Designing a minibinder for a Mor transcription activator domain

The target is a Mor transcription activator domain-containing protein from Companilactobacillus.

Target sequence: MRSKLNYNMLHPTYKALYDIVGEEDLIKIYNLFRGTQLQLPMKMYDRVALKKAIREGQLNGMTNQEISLEFGYSPRWIKSVREGKDKNLN

Starting binder sequence: SEEQNRKVLAAYQLLAPIVASLQEKFREAAKRGEAEAMRAEREKAANLLLRVLGKLKSDDPELQRKIDELIGQVEELANQ

Computed backbone of the complex, before any changes:
Amino acid sequence: MRSKLNYNMLHPTYKALYDIVGEEDLIKIYNLFRGTQLQLPMKMYDRVALKKAIREGQLNGMTNQEISLEFGYSPRWIKSVREGKDKNLN
Amino acid sequence: SEEQNRKVLAAYQLLAPIVASLQEKFREAAKRGEAEAMRAEREKAANLLLRVLGKLKSDDPELQRKIDELIGQVEELANQ
Repeated sequence: MRSKLNYNMLHPTYKALYDIVGEEDLIKIYNLFRGTQLQLPMKMYDRVALKKAIREGQLNGMTNQEISLEFGYSPRWIKSVREGKDKNLN
Repeated sequence: SEEQNRKVLAAYQLLAPIVASLQEKFREAAKRGEAEAMRAEREKAANLLLRVLGKLKSDDPELQRKIDELIGQVEELANQ
């Protein structure tokens, strides 16, 4: 169960909610979505921000699987970003 | 302020579909005779959403009316 967030990498819509309700309630809302199998309108973490963080070496201490679990993107996409082969597939 | 209203609008747009989905989920559970089994989950979700929606304040009357309507829907969700 998620207990902390990386604010700077949040999708702008989730940042807006964070600023209003705080980290604890945002995490509870996110867990509510996951627990009820609701379809989220967008991922919590912004793809462009994650790609930038990976390219800048900010996540070099994490495996692709660890990044996948933390940020909710496929390990295959993360591998492609690290290898410089990513196309704007998703 | 415009910045406040932009943030409140974004939050509303995120939350409104979630409320609709939860209403449908629990409505279907009631049709299957599962309302009592899911009562704790329903009340927990409704209480969280009421707390969160209660923090959305806007000086734009149209946006505040939409927020108030959504609050009413969650209150119905919490209904006994």

All structures and binding outcomes here are computational estimates, and none has been measured.

What does A11L+L15I+R51E+L56K do to the binder? In its first helix, A11 touches the target's L17 and L15 touches I29. R51, in the second helix, forms a salt bridge with target D25, while loop residue L56 grazes I20. Predicted binding is far weaker, and the model finds no reliable placement for the mutant. Putting an acid beside D25 could cause repulsion, though any of the edits may contribute.

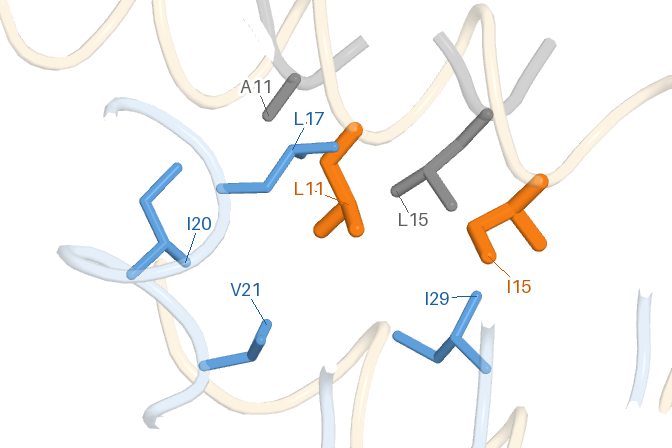
A11L and L15I near target L17, I20, V21 and I29, with old side chains gray, new ones orange and target residues blue. Each close-up shows one of several predicted models, with close polar atoms joined by dashes; the description keeps to bonds found in a majority of the models.

How does A11F+L49I+R51Y+V52I fare? Besides changing A11 and R51, it alters second-helix residues L49, which brushes the target's I29 and L32, and V52, which rests on V21, D25 and I29. This mutant is much less likely to bind, by the model, and its position is uncertain. Phenylalanine may not fit where alanine sat, and tyrosine cannot keep the salt bridge.

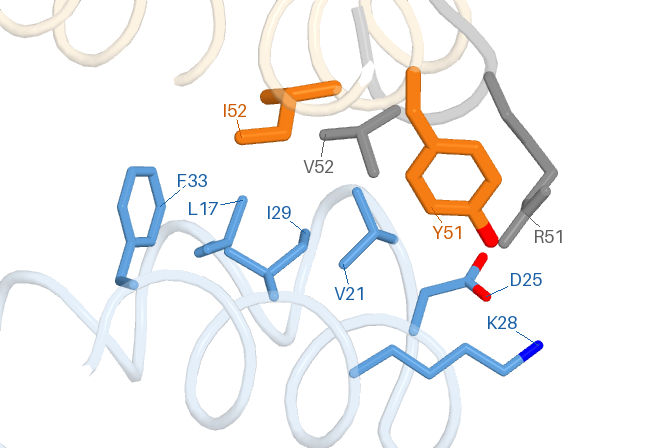
V52I and R51Y with target V21, D25, K28 and I29.

What about P17G+L48M? The binder's P17, in the first helix, has no lasting target contact, whereas L48, in the second, lies against the target's K28, I29 and L32. Predicted binding is about the same, so the parent sequence stays. M48 keeps K28 and L32 but loses I29, and the binder's V8, L14 and I18 gain contacts, which may offset that loss.

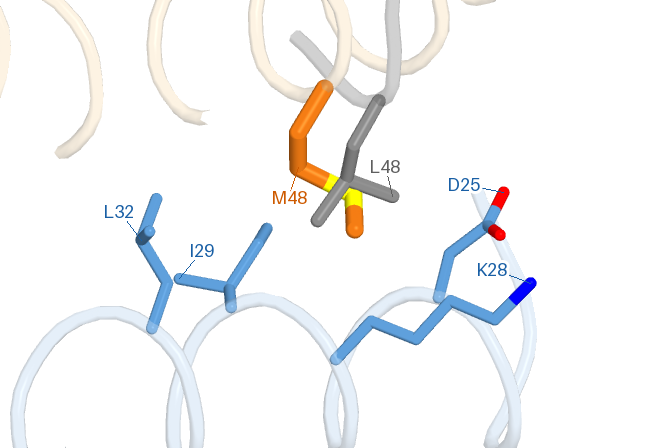
L48M beside target D25, K28, I29 and L32.

What happens with I18M+K55I? First-helix I18 touches the target's F33, and second-helix K55 touches V21 and pairs with D25. The mutant is predicted to bind more tightly and becomes the parent sequence. M18 reaches the target's Y14, I29, F33 and P41, while I55 gives up the salt bridge and sits on I20 and V21. Flexible methionine probably fills a nonpolar hollow more fully, and isoleucine suits its greasy neighbors, but the edits cannot be credited separately.

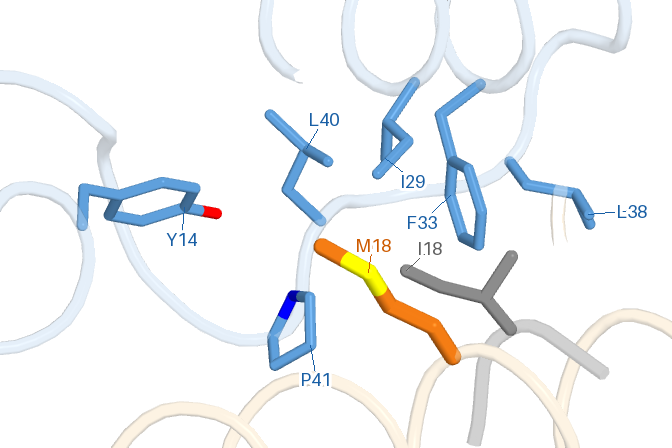
I18M among target Y14, I29, F33, L38, L40 and P41.

Where does V8I+L22F+L48K+L56A lead? First-helix V8 meets the target's I20, and L22 meets F33 and L38; L48 covers K28, I29 and L32, and L56 skims I20 and V21. The mutant is far inferior by the score, with no dependable docking. One possible cause is lysine's charge landing on a largely nonpolar patch beside the target's own K28.

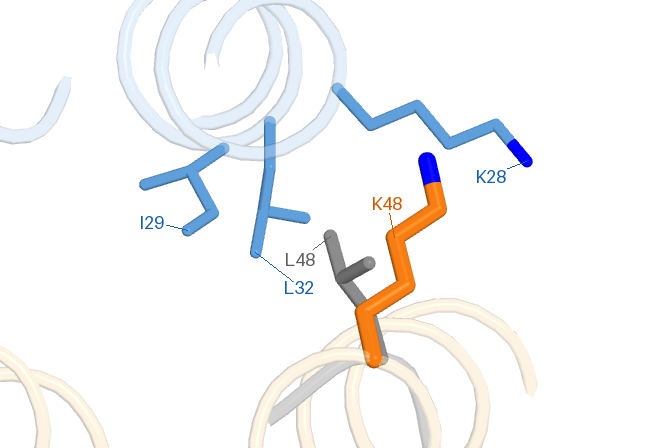
L48K laid onto the parent's pose, near target K28, I29 and L32.

How does the binder respond to Q4N+A45V? Q4, early in the first helix, makes no regular target contact, and second-helix A45 touches the target's L32. The pair is expected to hurt badly, and no clear complex emerges. Both residues favor helices less than those they replace, but the contacts do not explain so large a drop.

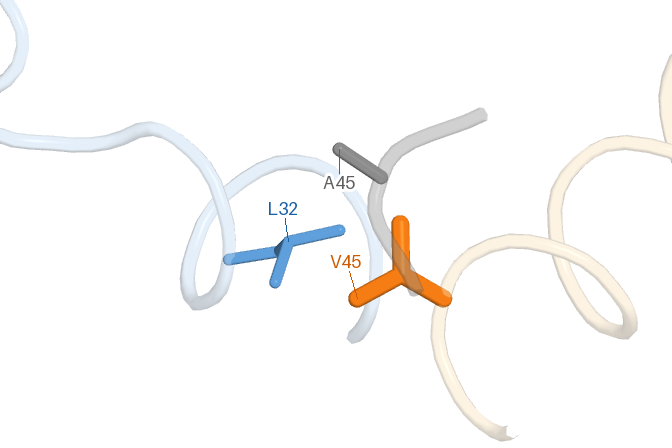
A45V next to target L32.

What comes of S21D+I55F? First-helix S21 lightly touches the target's F33 and L38, and I55 lies on I20 and V21. Predicted binding hardly changes, and the parent sequence is kept. D21 only brushes the target's L38 and Q39, while F55 holds V21 but loses I20, so the ring seems to add no useful packing.

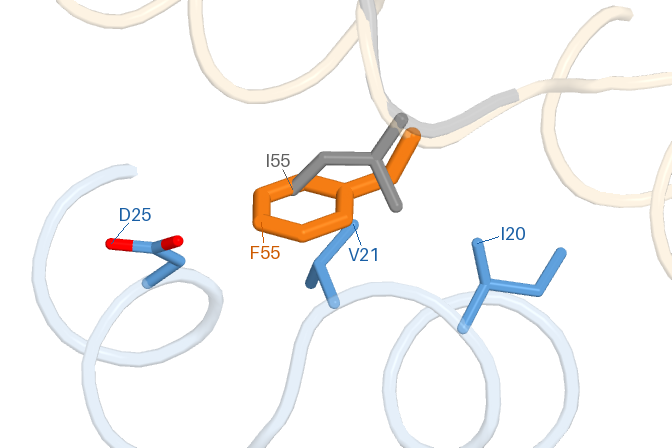
I55F with target I20, V21 and D25.

And K7R+E41L? First-helix K7 lies against the target's D19 and I20, forming a salt bridge with D19, and second-helix E41 touches T36. Predicted binding is much weaker, with no trustworthy arrangement of the chains. Arginine keeps the positive charge, so either its shape or the loss of the polar glutamate may matter.

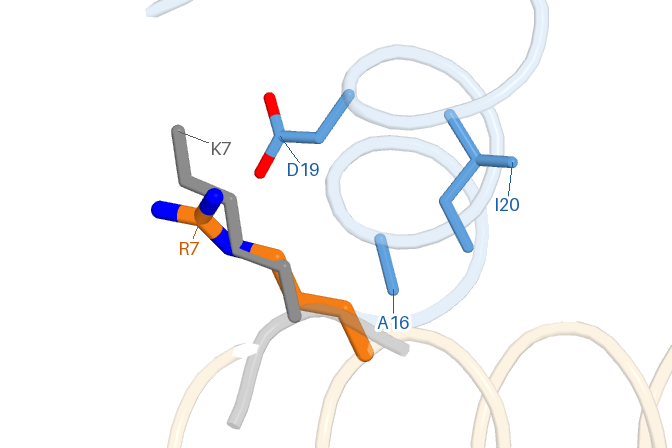
K7R near target A16, D19 and I20.

What is the effect of P17W+E41L+L48M+L56Y? In this parent, binder P17 touches the target's P41, E41 meets T36, L48 covers K28, I29 and L32, and L56 skims I20 and V21. The mutant is predicted to bind far more weakly and cannot be placed with confidence. The new aromatic rings may crowd the interface, although E41L was also in the previous mutant.

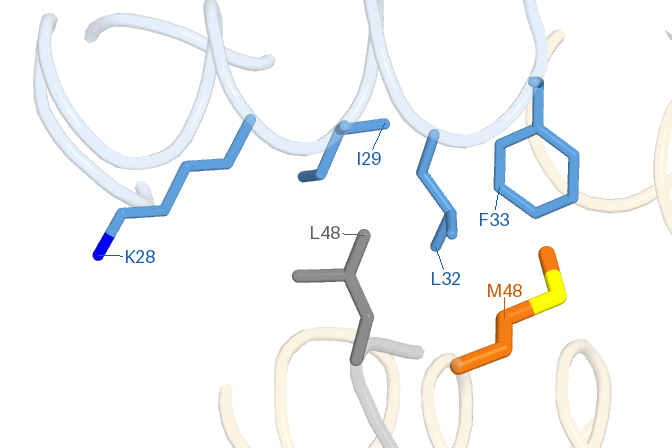
L48M near target K28, I29, L32 and F33.

How does M18V+K25N+E41Y+L48K compare? Along with E41 and L48, it changes M18, which spans the target's Y14, I29, F33 and P41, and first-helix K25, which touches T36 and L38 and hydrogen-bonds to the T36 backbone. It is far inferior by the score, with no settled binding mode. Valine and asparagine are probably too short to keep those contacts, and lysine again faces target K28.

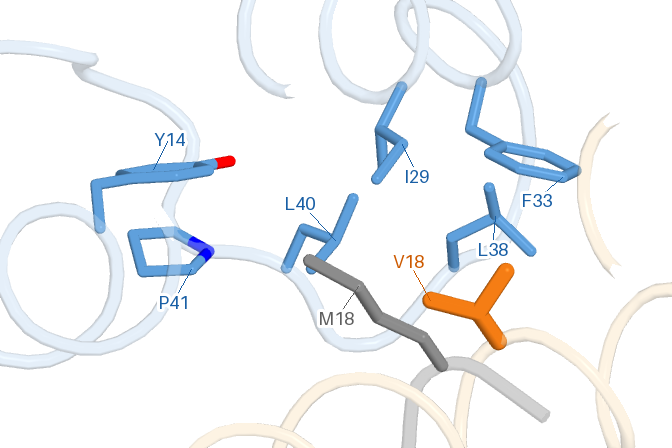
M18V amid target Y14, I29, F33, L38, L40 and P41.

What follows from E43Q+A45V? Both sit in the second helix, E43 without a persistent target contact and A45 against the target's L32. Predicted binding is weaker. V45 extends to the target's F33 and L38, but binder L22 loses F33, K25 loses its packing against T36, and V52 loses D25. Other contacts form too, so these shifts do not clearly explain the decline.

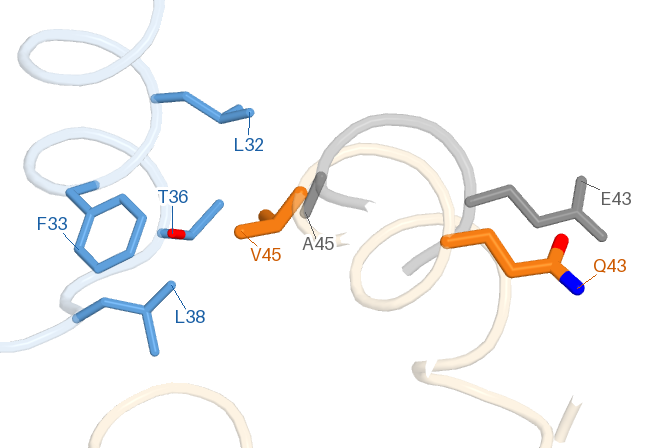
A45V and E43Q with target L32, F33, T36 and L38.

What would A11E+L15Y+R51N+L56I do? The binder's A11 and L15 now both touch the target's L17, R51 pairs with D25, and L56 skims I20 and V21. The mutant is much less likely to bind, by the model, which cannot dock it reliably. An acid against leucine and a missing salt bridge are both plausible costs.

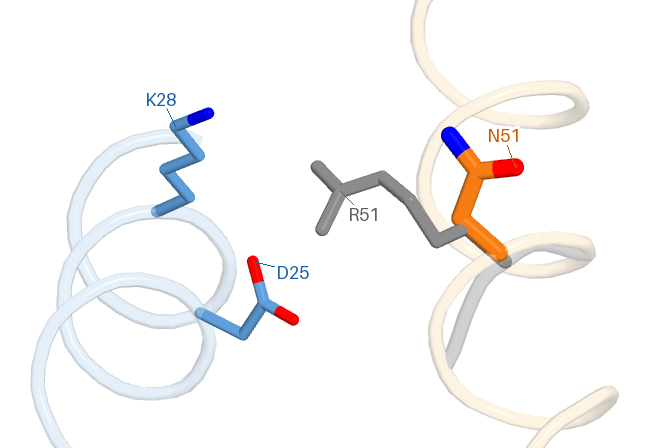
R51N laid onto the parent's pose, beside target D25 and K28.

How about K7Q+L22S? K7 supplies the salt bridge to the target's D19, and L22 rests on F33 and L38. These edits are expected to hurt greatly, leaving the binder's placement uncertain. Glutamine lacks the charge and serine lacks the nonpolar bulk, so support may be lost at both ends of the first helix.

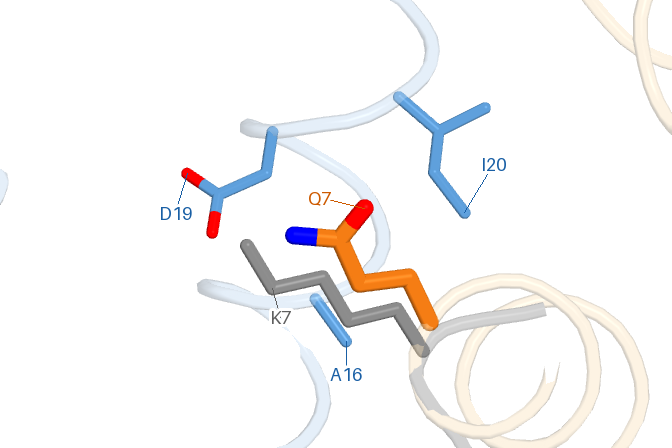
K7Q laid onto the parent's pose, near target A16, D19 and I20.

What does V8A+A11M+L22V+L48Y bring? The old residues touch, in order, the target's I20; L17; F33 and L38; and K28, I29 and L32. Predicted binding is far weaker, and no convincing complex forms. Shrinking two side chains while enlarging two others could leave both gaps and clashes.

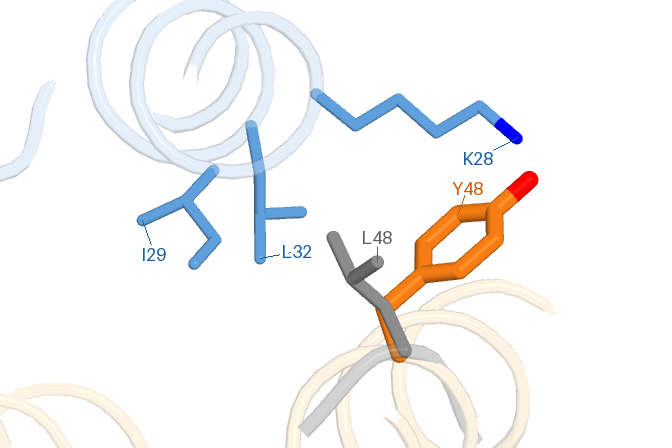
L48Y laid onto the parent's pose, by target K28, I29 and L32.

Where does M18F+E41T leave the binder? M18 nestles among the target's Y14, I29, F33 and P41, and E41 touches T36. The mutant is predicted to bind much more weakly, without a well-defined position. A rigid ring may fit less well than methionine, but every mutant so far that replaces E41 has also dropped sharply.

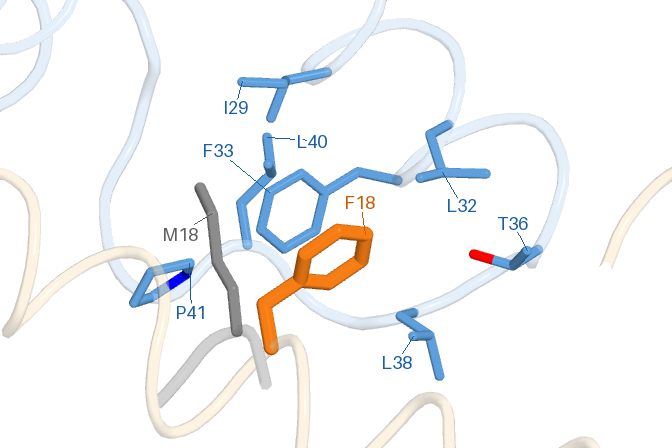
M18F with target I29, F33, L38, L40 and P41.

What happens with P17G+S21A+R32K+A45V? P17 touches the target's P41, S21 grazes F33 and L38, first-helix R32 has no stable target contact, and A45 touches L32. Predicted binding is stronger, and this mutant becomes the parent sequence. V45 spans the target's L32, F33 and L38, while G17 and A21 make only light contact. Binder M18 trades the target's Y14 for L40, and K44 gains L32. Since A45V also appeared in two poorer mutants, any benefit probably depends on its partners, perhaps because smaller residues at binder positions 17 and 21 let the helices settle differently.

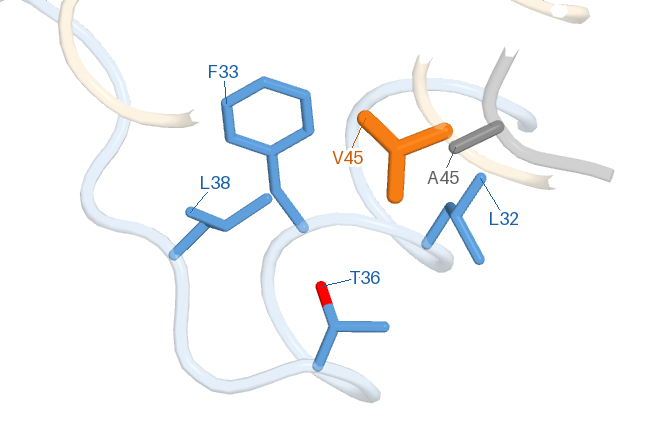
A45V against target L32, F33, T36 and L38.

How does K44R+L48M fare? Second-helix K44 touches the target's L32, and L48 touches K28, I29 and L32. The mutant is far inferior by the score, and its docking is unreliable. The contacts offer no clear reason, as both edits are conservative and L48M was tolerated alongside P17G in the starting binder.

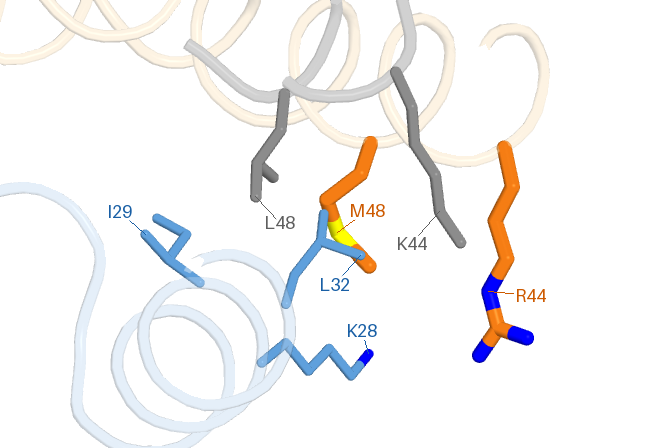
L48M and K44R near target K28, I29 and L32.

What about F26A+L48M? First-helix F26 has no consistent target contact, and L48 still covers the target's K28, I29 and L32. Predicted binding is much weaker, with no firm placement. F26 may support the binder's own fold, or methionine at position 48 may suit this parent less well than it did the starting binder.

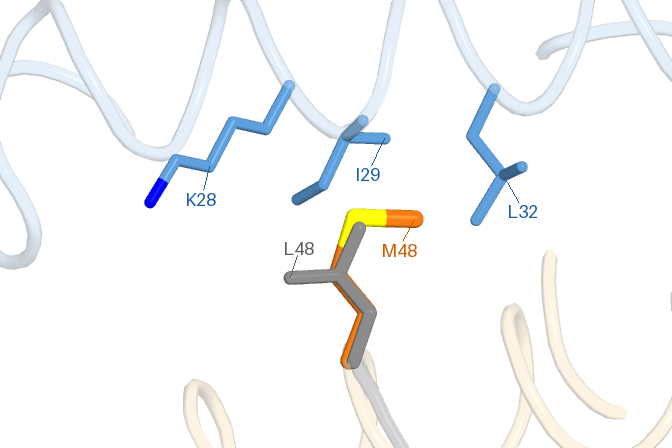
L48M laid onto the parent's pose, beside target K28, I29 and L32.

What comes of A10G+A11I+L14E+K44G? In the first helix, A10 brushes the target's T13 and A16, A11 touches L17, and L14 lies on T13, Y14, L17 and P41; K44, in the second, meets L32. The mutant is far less likely to bind, by the model, and has no credible bound arrangement. Glutamate would put a charge into a mostly nonpolar patch, and the glycines may loosen both helices.

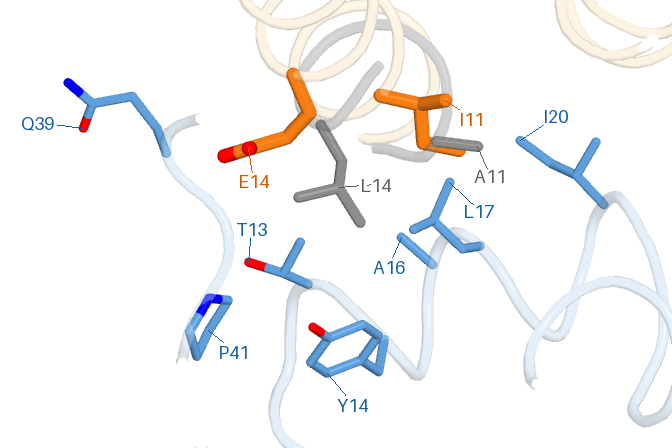
L14E and A11I with target T13, Y14, L17 and P41.

The best design overall carries I18M+K55I and P17G+S21A+R32K+A45V. It is predicted to bind far more tightly than the starting binder, with a confidently modelled interface.

Best binder sequence: SEEQNRKVLAAYQLLAGMVAALQEKFREAAKKGEAEAMRAEREKVANLLLRVLGILKSDDPELQRKIDELIGQVEELANQ

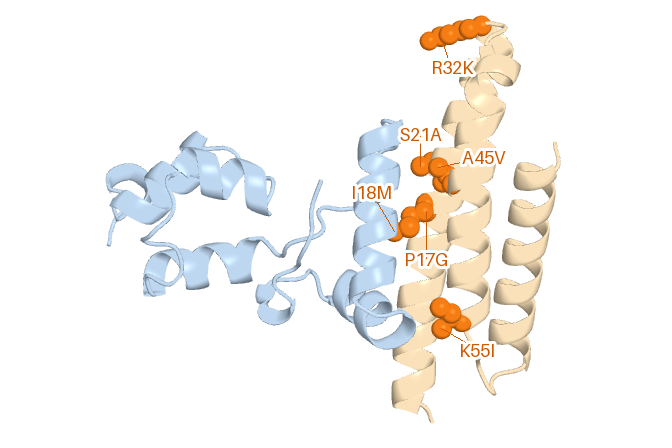
The whole final complex, with the target pale blue, the binder pale orange and side chains that differ from the start as orange spheres.

The predictions favor two helices presenting medium-sized nonpolar side chains to this target. On the first, binder L14 covers the target's T13, Y14, L17 and P41, and flexible M18 reaches I29, F33, L40 and P41, with V8, A11 and L15 covering I20 and L17. On the second, binder V45, L48 and L49 cover the target's L32 and F33 region, and V52 and I55 cover I20, V21 and I29 between them. V45 is favored only in combination with small residues at binder positions 17 and 21 and R32K.

Around this core, the predictions favor positive K7 and R51 facing the target's D19 and D25, K25 reaching the T36 backbone, and E41 beside T36. The salt bridge from binder position 55 appears dispensable. They argue against enlarging the binder's A11, placing charges at its positions 14 or 48, and replacing K7, L22, E41 or R51. Because every edit came with others, these cautions are inferences from combinations.